Interviewer: The target is an ArsR family transcriptional regulator from Streptomyces.

Its sequence is: MAKLRERKNYRRAVLRSLYGAVEHNRTEVSGTALRSELGLPDEDLSAACVYLADEGLISVEWTSHRTPAAVSLTHEGIRLMEEQEEREDRATADRARPND

The starting minibinder is: SEEELRREIEEAYRALGRLIERAGREERFREMAERLAAQLERARRAGTANALGILAILINFFVEEAEERDPELAREFRRVAERLRRLARRLRRQ

In silico complex, binder last:
Amino acid sequence: MAKLRERKNYRRAVLRSLYGAVEHNRTEVSGTALRSELGLPDEDLSAACVYLADEGLISVEWTSHRTPAAVSLTHEGIRLMEEQEEREDRATADRARPND
Amino acid sequence: SEEELRREIEEAYRALGRLIERAGREERFREMAERLAAQLERARRAGTANALGILAILINFFVEEAEERDPELAREFRRVAERLRRLARRLRRQ
């Protein structure tokens, strides 16, 4: 149970990385790049990817060792991230505007 | 202004670095502090909004570990994480 909040952070980090790729017109992130960028243990990364795939938010090509070989956001994953970004933008605007 | 935003990002990195050093002096946080230090260095080298956002998310991992044992330190990390999230959104909009 103590690990539920940690699992959420892992999932968010995966989604953020994949959405970053979409923002730069890349549809796919290799498992090697994802592991390197996030610095997560293989078991935690794989578990996050299983969860997100089961939710329909990502598409995963797996290695023979059950690690991600290639990962991409689905249409639903992209929509989720867009909604999340919009919510965060509204919340920031309501609280205060950063000075330029 | 791009110059002001870059300055604010650098200040946030330095603030995080100081917190990581403080945490790393304690045996119970050393491994997590070292891991977070590596992620900070990765974010500095990348210099992208995406890297800032990932760093902010990974700080929450430390916050959750520290919350019960050092709630004041956890609050300081949480504040820096929120600051980084805001900076990441500003950088993405440019």

All structures and binding effects discussed here are computed predictions, not measurements.

What's the binding outcome of R42N, in the binder's second helix?

Designer: A predicted reduction. Asparagine is shorter than arginine and lacks its positive charge, but neither design has a reliable position on the target, so no contact explains the drop. The starting design remains the template, the best design so far, on which each variant is built.

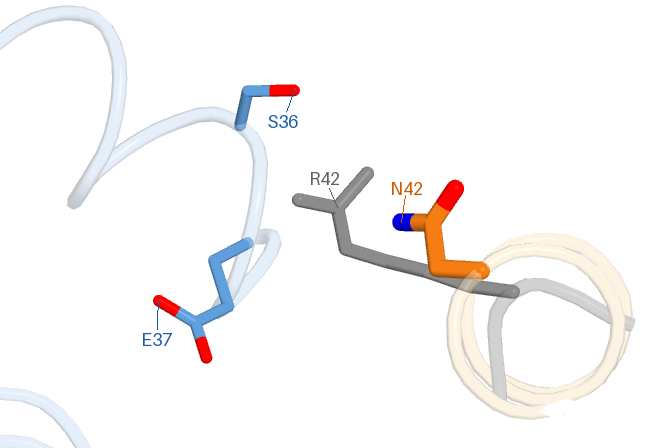
R42N near target S36 and E37, with the old side chain gray, the new one orange and target residues blue. The close-ups each come from a single predicted structure, whose polar contacts are dashed; some don't hold up in repeat predictions, and the text doesn't count them.

Interviewer: Is the effect of N50S, in the third helix, on affinity positive, negative, or null?

Designer: Negative, by prediction. Serine keeps the position polar but shortens its reach. The binder's placement stays uncertain, and so does the cause.

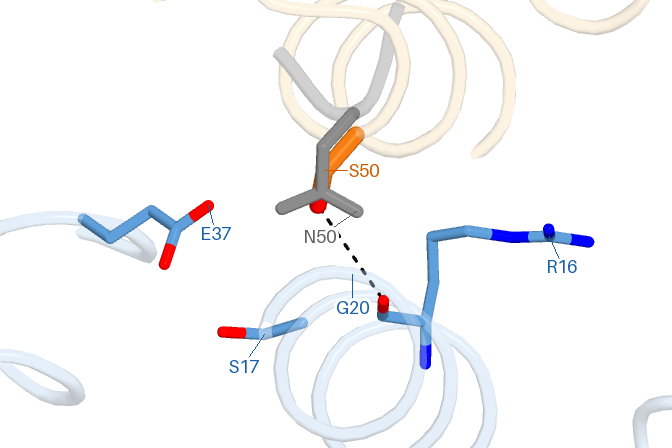
N50S with target R16, S17, G20 and E37.

Interviewer: Assuming the I54H variant were built, would it beat the template at binding?

Designer: Probably not; it is expected to fall short. A branched hydrocarbon in the third helix becomes a more polar ring, but neither complex is modelled well enough to say what it touches.

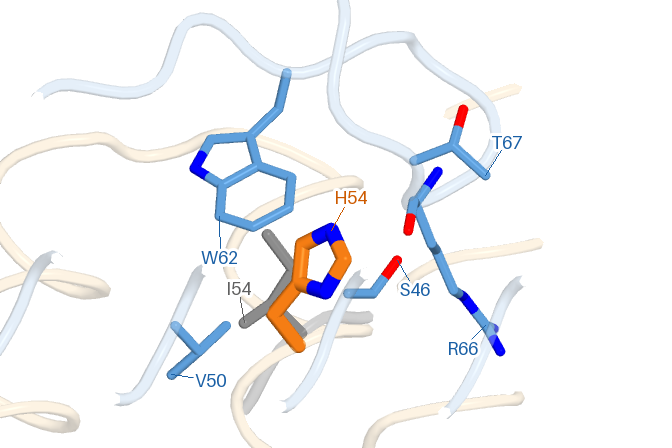
I54H, with the old binder laid onto the new pose, near target S46, V50, W62, R66 and T67.

Interviewer: Could I57M/E65R weaken the interaction?

Designer: Yes, it is predicted to. The third helix gains a flexible methionine at one position and reverses its charge at another. Without a dependable pose, I can't single out either mutation.

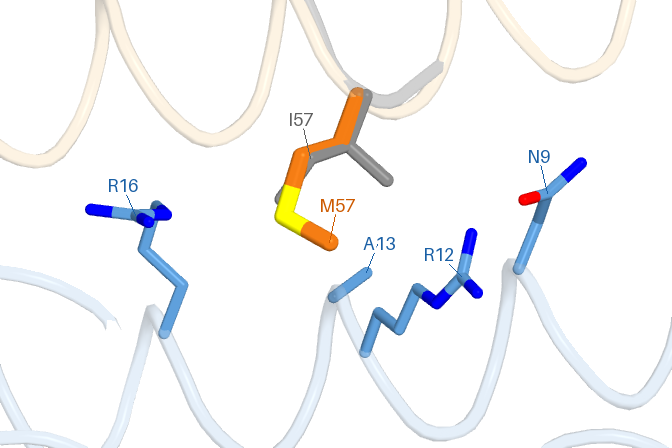
I57M with target N9, R12, A13 and R16.

Interviewer: Is R42H/I57M a neutral change as far as binding goes?

Designer: No, it's computed to be detrimental, again with no settled placement. Histidine removes most of the positive charge at binder position 42. Both variants containing I57M fall short, but each carries another mutation, so methionine's own effect is unknown.

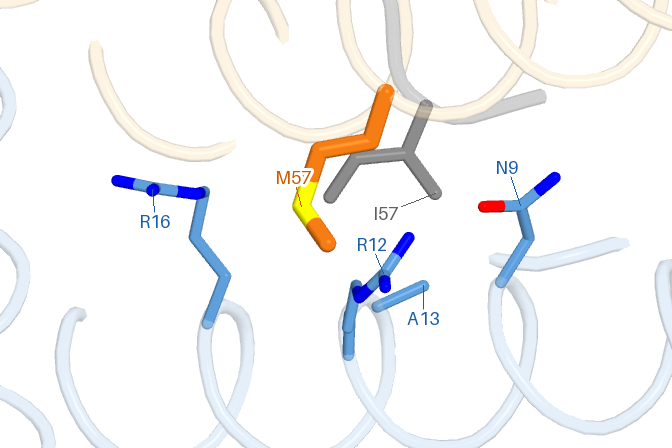
I57M beside target N9, R12, A13 and R16.

Interviewer: What's the outcome of N50S/R90T?

Designer: A reduction in predicted binding, with no trustworthy contacts to interpret. Threonine, here in the fourth helix, generally suits helices less well than arginine. However, N50S already falls short alone, so R90T need not be responsible.

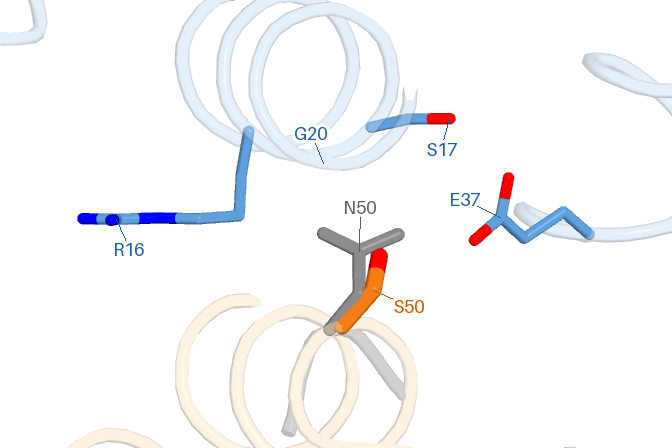
N50S beside target R16, S17, G20 and E37.

Interviewer: Is the effect of G53L on affinity positive, negative, or null?

Designer: Positive, in the prediction. The binder now takes a credible pose, with L53 in its third helix resting against target R16. Arginine has a hydrocarbon stem beneath its charged tip, which leucine can cover and glycine cannot. Leucine also favors a helix much more than glycine does, so both packing and a steadier backbone may contribute. This variant becomes the template.

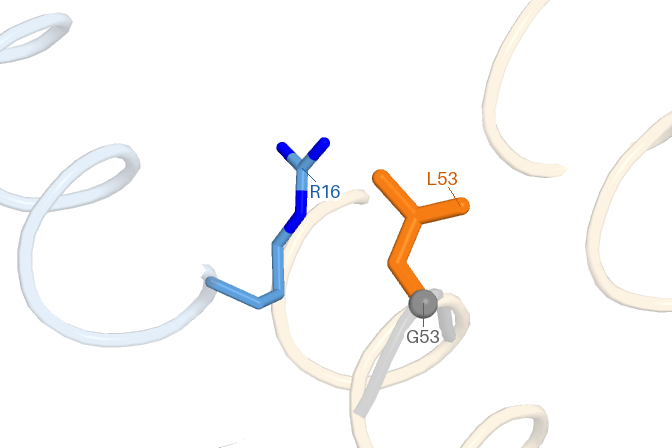
G53L with target R16.

Interviewer: If the F61V variant were built, would it beat that template?

Designer: Most likely, yes, and by a large predicted margin. Further along the third helix, valine meets the same target residues as phenylalanine: E6, N9 and Y10. The partners alone therefore don't explain the gain. My inference is that space is tight, and a smaller hydrophobic side chain lets the helix sit more comfortably. F61V joins G53L in the template.

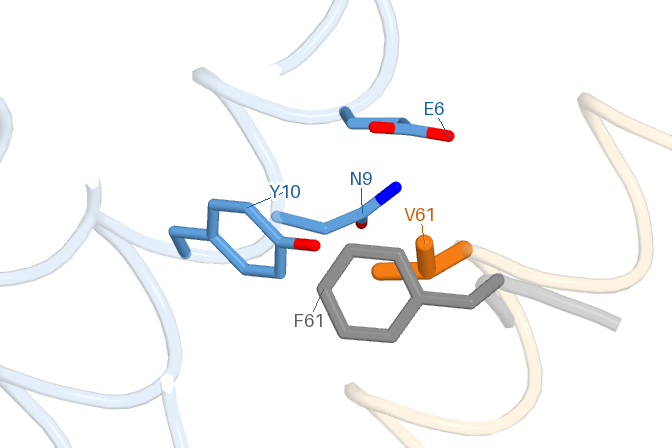
F61V with target E6, N9 and Y10.

Interviewer: Could I57D weaken the interaction?

Designer: Yes, it is expected to weaken it greatly. Binder I57 lies against target N9, R12, A13 and R16. Aspartate still touches R12 and A13 and forms salt bridges with both arginines, but loses N9. Elsewhere, binder I54 loses target L38, binder Q39 picks it up, and binder E64 and E65 gain contacts with target E6.

The arginines make an acid look attractive, but their stems and A13 probably form a largely nonpolar surface. Salt bridges may not repay the cost of stripping water from a charge there.

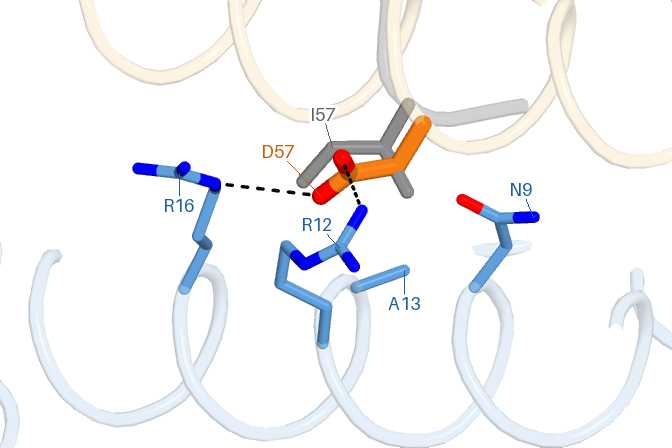
I57D with target N9, R12, A13 and R16.

Interviewer: Is R92G a neutral change for binding?

Designer: Yes, about neutral as modelled. Near the end of the fourth helix, binder R92 forms a salt bridge with target E85 but also sits close to the positive target R16. Glycine makes no lasting contact, so losing an attraction and a repulsion may even out. The template keeps R92.

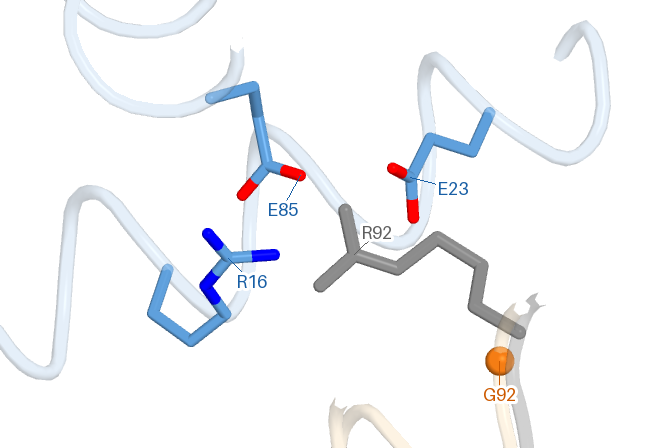
R92G with target R16, E23 and E85.

Interviewer: What's the binding outcome of E68D?

Designer: No meaningful shift is predicted. Neither acid holds a steady contact with the target from this spot in the third helix, which may be why shortening it matters little. The salt bridge from binder R89 to target E88 disappears without evident cost. The mutation isn't kept.

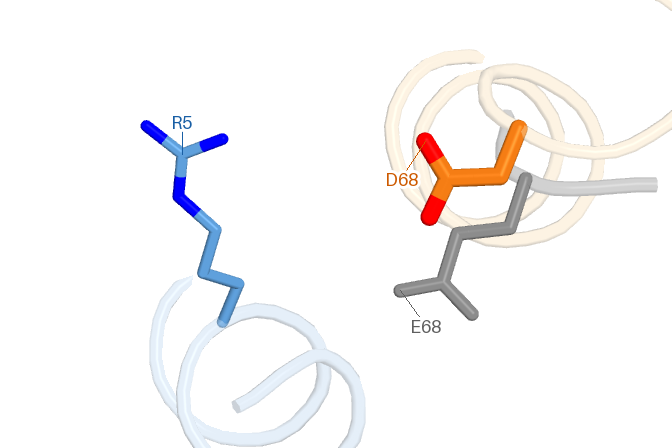
E68D with target R5.

Interviewer: Is the effect of L58Q on affinity positive, negative, or null?

Designer: Strongly negative, by prediction. Binder L58, in the third helix, leans on target Y10, whereas glutamine hydrogen-bonds to the backbone of target L38. Binder Q39 and N50 lose their hydrogen bonds to the target backbone at E37 and R16, respectively, and binder R89 loses its bridge to target E88. Trading a hydrophobic partner for the tyrosine for a polar amide seems to disturb how the whole binder sits.

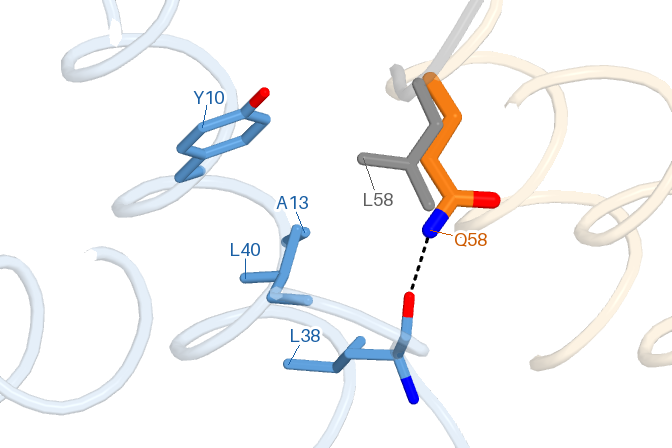
L58Q with target Y10, A13, L38 and L40.

Interviewer: Assuming the E64P variant were built, would it bind better than the template?

Designer: Probably not; it is predicted to fall far short. Binder E64 rests against target R5 and hydrogen-bonds to target N9, while proline only grazes R5. Proline also lacks the backbone hydrogen used in helical bonding, so it may distort the third helix as well.

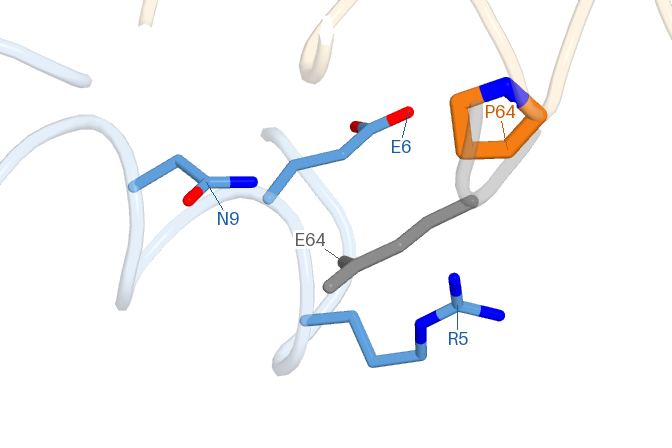
E64P with target R5, E6 and N9.

Interviewer: Could E64Q weaken the interaction?

Designer: Unlikely; computed binding stays similar. Glutamine preserves the contacts with target R5 and N9 and adds a hydrogen bond to the backbone of target E6, without clear benefit. This suggests that the negative charge is dispensable, and that proline's problem lies in its shape or the lost contacts. The template keeps E64.

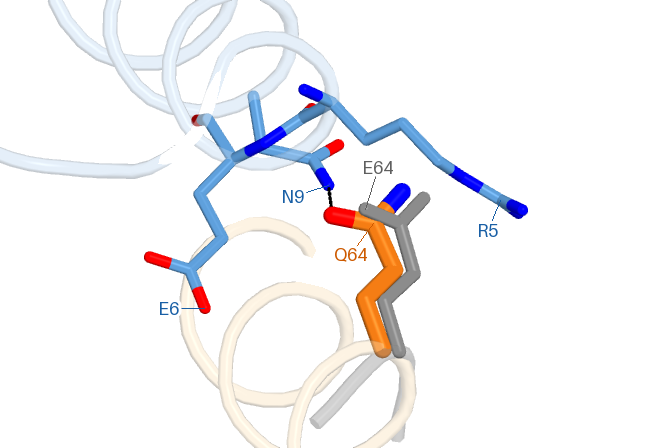
E64Q with target R5, E6 and N9.

Interviewer: Is I57F/V61L neutral as far as binding goes?

Designer: No, it's predicted to be highly detrimental. Binder I57 and V61 together cover the target helix from E6 to R16, and with both enlarged, the binder no longer has a reliable pose. Crowding is plausible and would fit the gain from F61V, though the effects of these two mutations can't be separated.

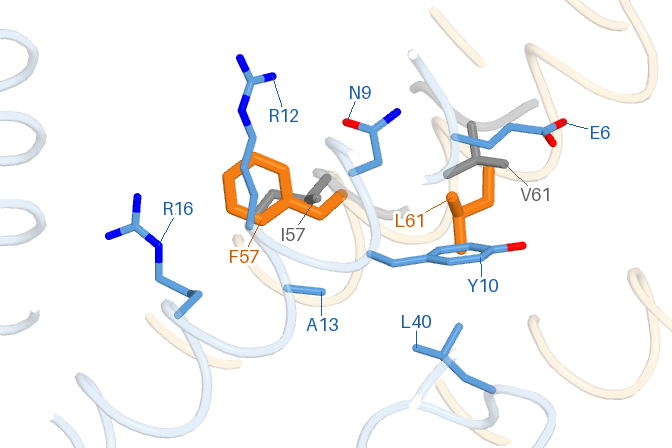
I57F/V61L with target E6, N9, Y10, R12, A13, R16 and L40.

Interviewer: What's the binding outcome of R42E/L53R?

Designer: A predicted reduction. Binder position 42 trades a hydrogen bond to the backbone of target S36 for packing against target E37. The new R53 still lies against target R16 and forms salt bridges with target E85 and E88, but it brings its own positive charge next to R16. Meanwhile, binder R89 loses target E88, binder R92 is no longer close to target R16, and binder Q39 gains packing with target L38. Repulsion may outweigh the new bridges, but either mutation could be responsible.

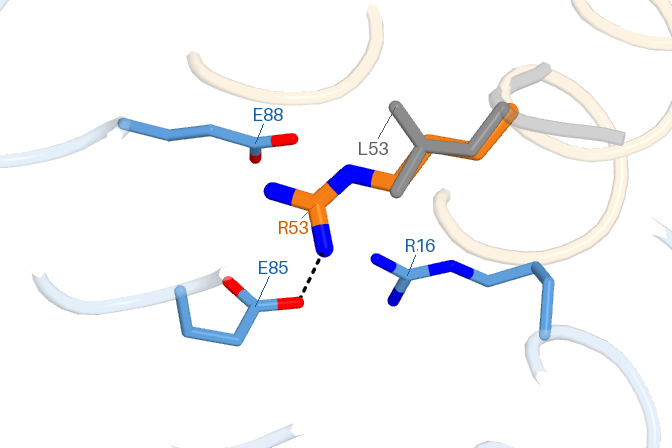
L53R with target R16, E85 and E88.

Interviewer: Is the effect of Q39R/I57V on affinity positive, negative, or null?

Designer: Negative, with a large computed loss. Binder Q39, in the second helix, hydrogen-bonds to the backbone of target E37, whereas arginine merely brushes target Y10, L38, G39 and L40. Valine at binder position 57, one carbon smaller than isoleucine, keeps target N9, R12 and A13 but no longer reaches R16. Each mutation removes a contact, and either or both may matter.

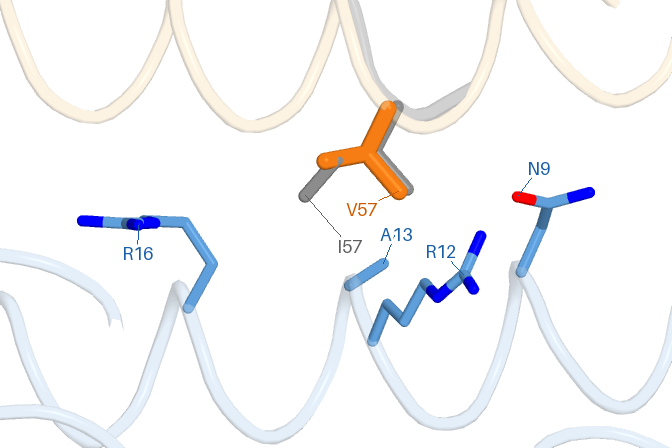
I57V with target N9, R12, A13 and R16.

Interviewer: If the M32L/R42N variant were built, would it beat the template?

Designer: Most likely, yes; predicted binding improves. Both mutations are in the second helix. Binder M32 only skims target E6, and leucine makes no stable contact. Binder N42 hydrogen-bonds to the backbone of target S36, as arginine does, and also to that of E37. Binder Q39 shifts from the target backbone at E37 to that at L38 and G39, and binder R35 settles against target P41.

The two amides may fit well where this target helix ends and exposes its backbone. Still, R42N alone falls short in the starting design, so the gain could depend on M32L, on the earlier mutations, or on both. The pair enters the template.

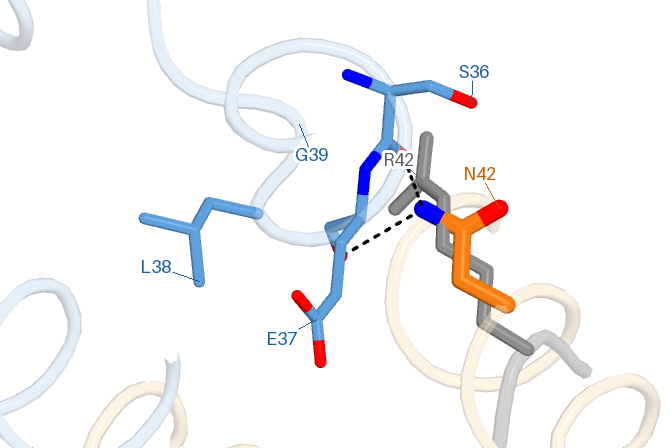
R42N with target S36, E37, L38 and G39.

Interviewer: Could L53W weaken the interaction?

Designer: Yes, the prediction is weaker binding. Tryptophan lies against target R16 just as leucine does, so the contacts offer no clear explanation. Its large, rigid ring may be harder to accommodate. L53 stays.

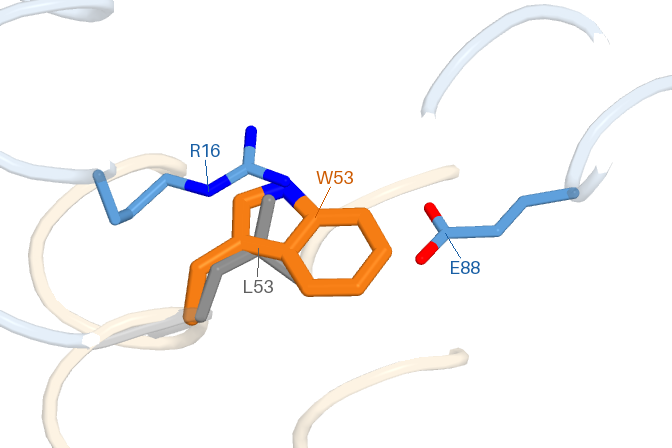
L53W with target R16 and E88.

Interviewer: Which design comes out best overall?

Designer: The one carrying M32L/R42N/G53L/F61V, which has a confidently modelled interface and is predicted to bind far better than the start.

Its sequence is: SEEELRREIEEAYRALGRLIERAGREERFRELAERLAAQLENARRAGTANALLILAILINVFVEEAEERDPELAREFRRVAERLRRLARRLRRQ

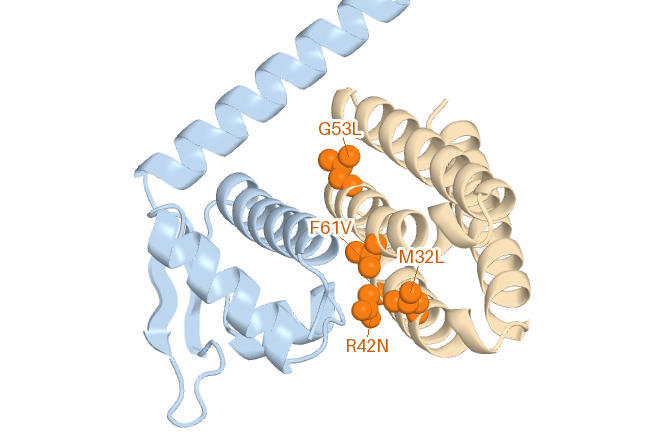
The whole final complex, with the target pale blue, the binder pale orange and the M32L/R42N/G53L/F61V side chains as orange spheres.

Interviewer: What does this target want from a binder?

Designer: The predictions favor a hydrophobic strip of moderately sized side chains on the binder's third helix. L53 covers target R16, I54 meets target R16, S17, E37 and L38, and I57 lies across target N9, R12, A13 and R16. A compact valine suits position 61, against target E6, N9 and Y10, and leucine is preferred to glutamine at 58.

Around that strip, they favor hydrogen bonding. The binder's amides at 39 and 42 meet the target backbone from S36 to G39, N50 meets it at R16, and either glutamate or glutamine at 64 reaches target N9. Salt bridges from binder R89 and R92 appear less important.

They disfavor swapping the strip's hydrophobic residues for charged or polar ones, even when new salt bridges or hydrogen bonds appear. They also argue against glycine or tryptophan at 53, phenylalanine at 61, enlarging 57 and 61 together, and proline at 64.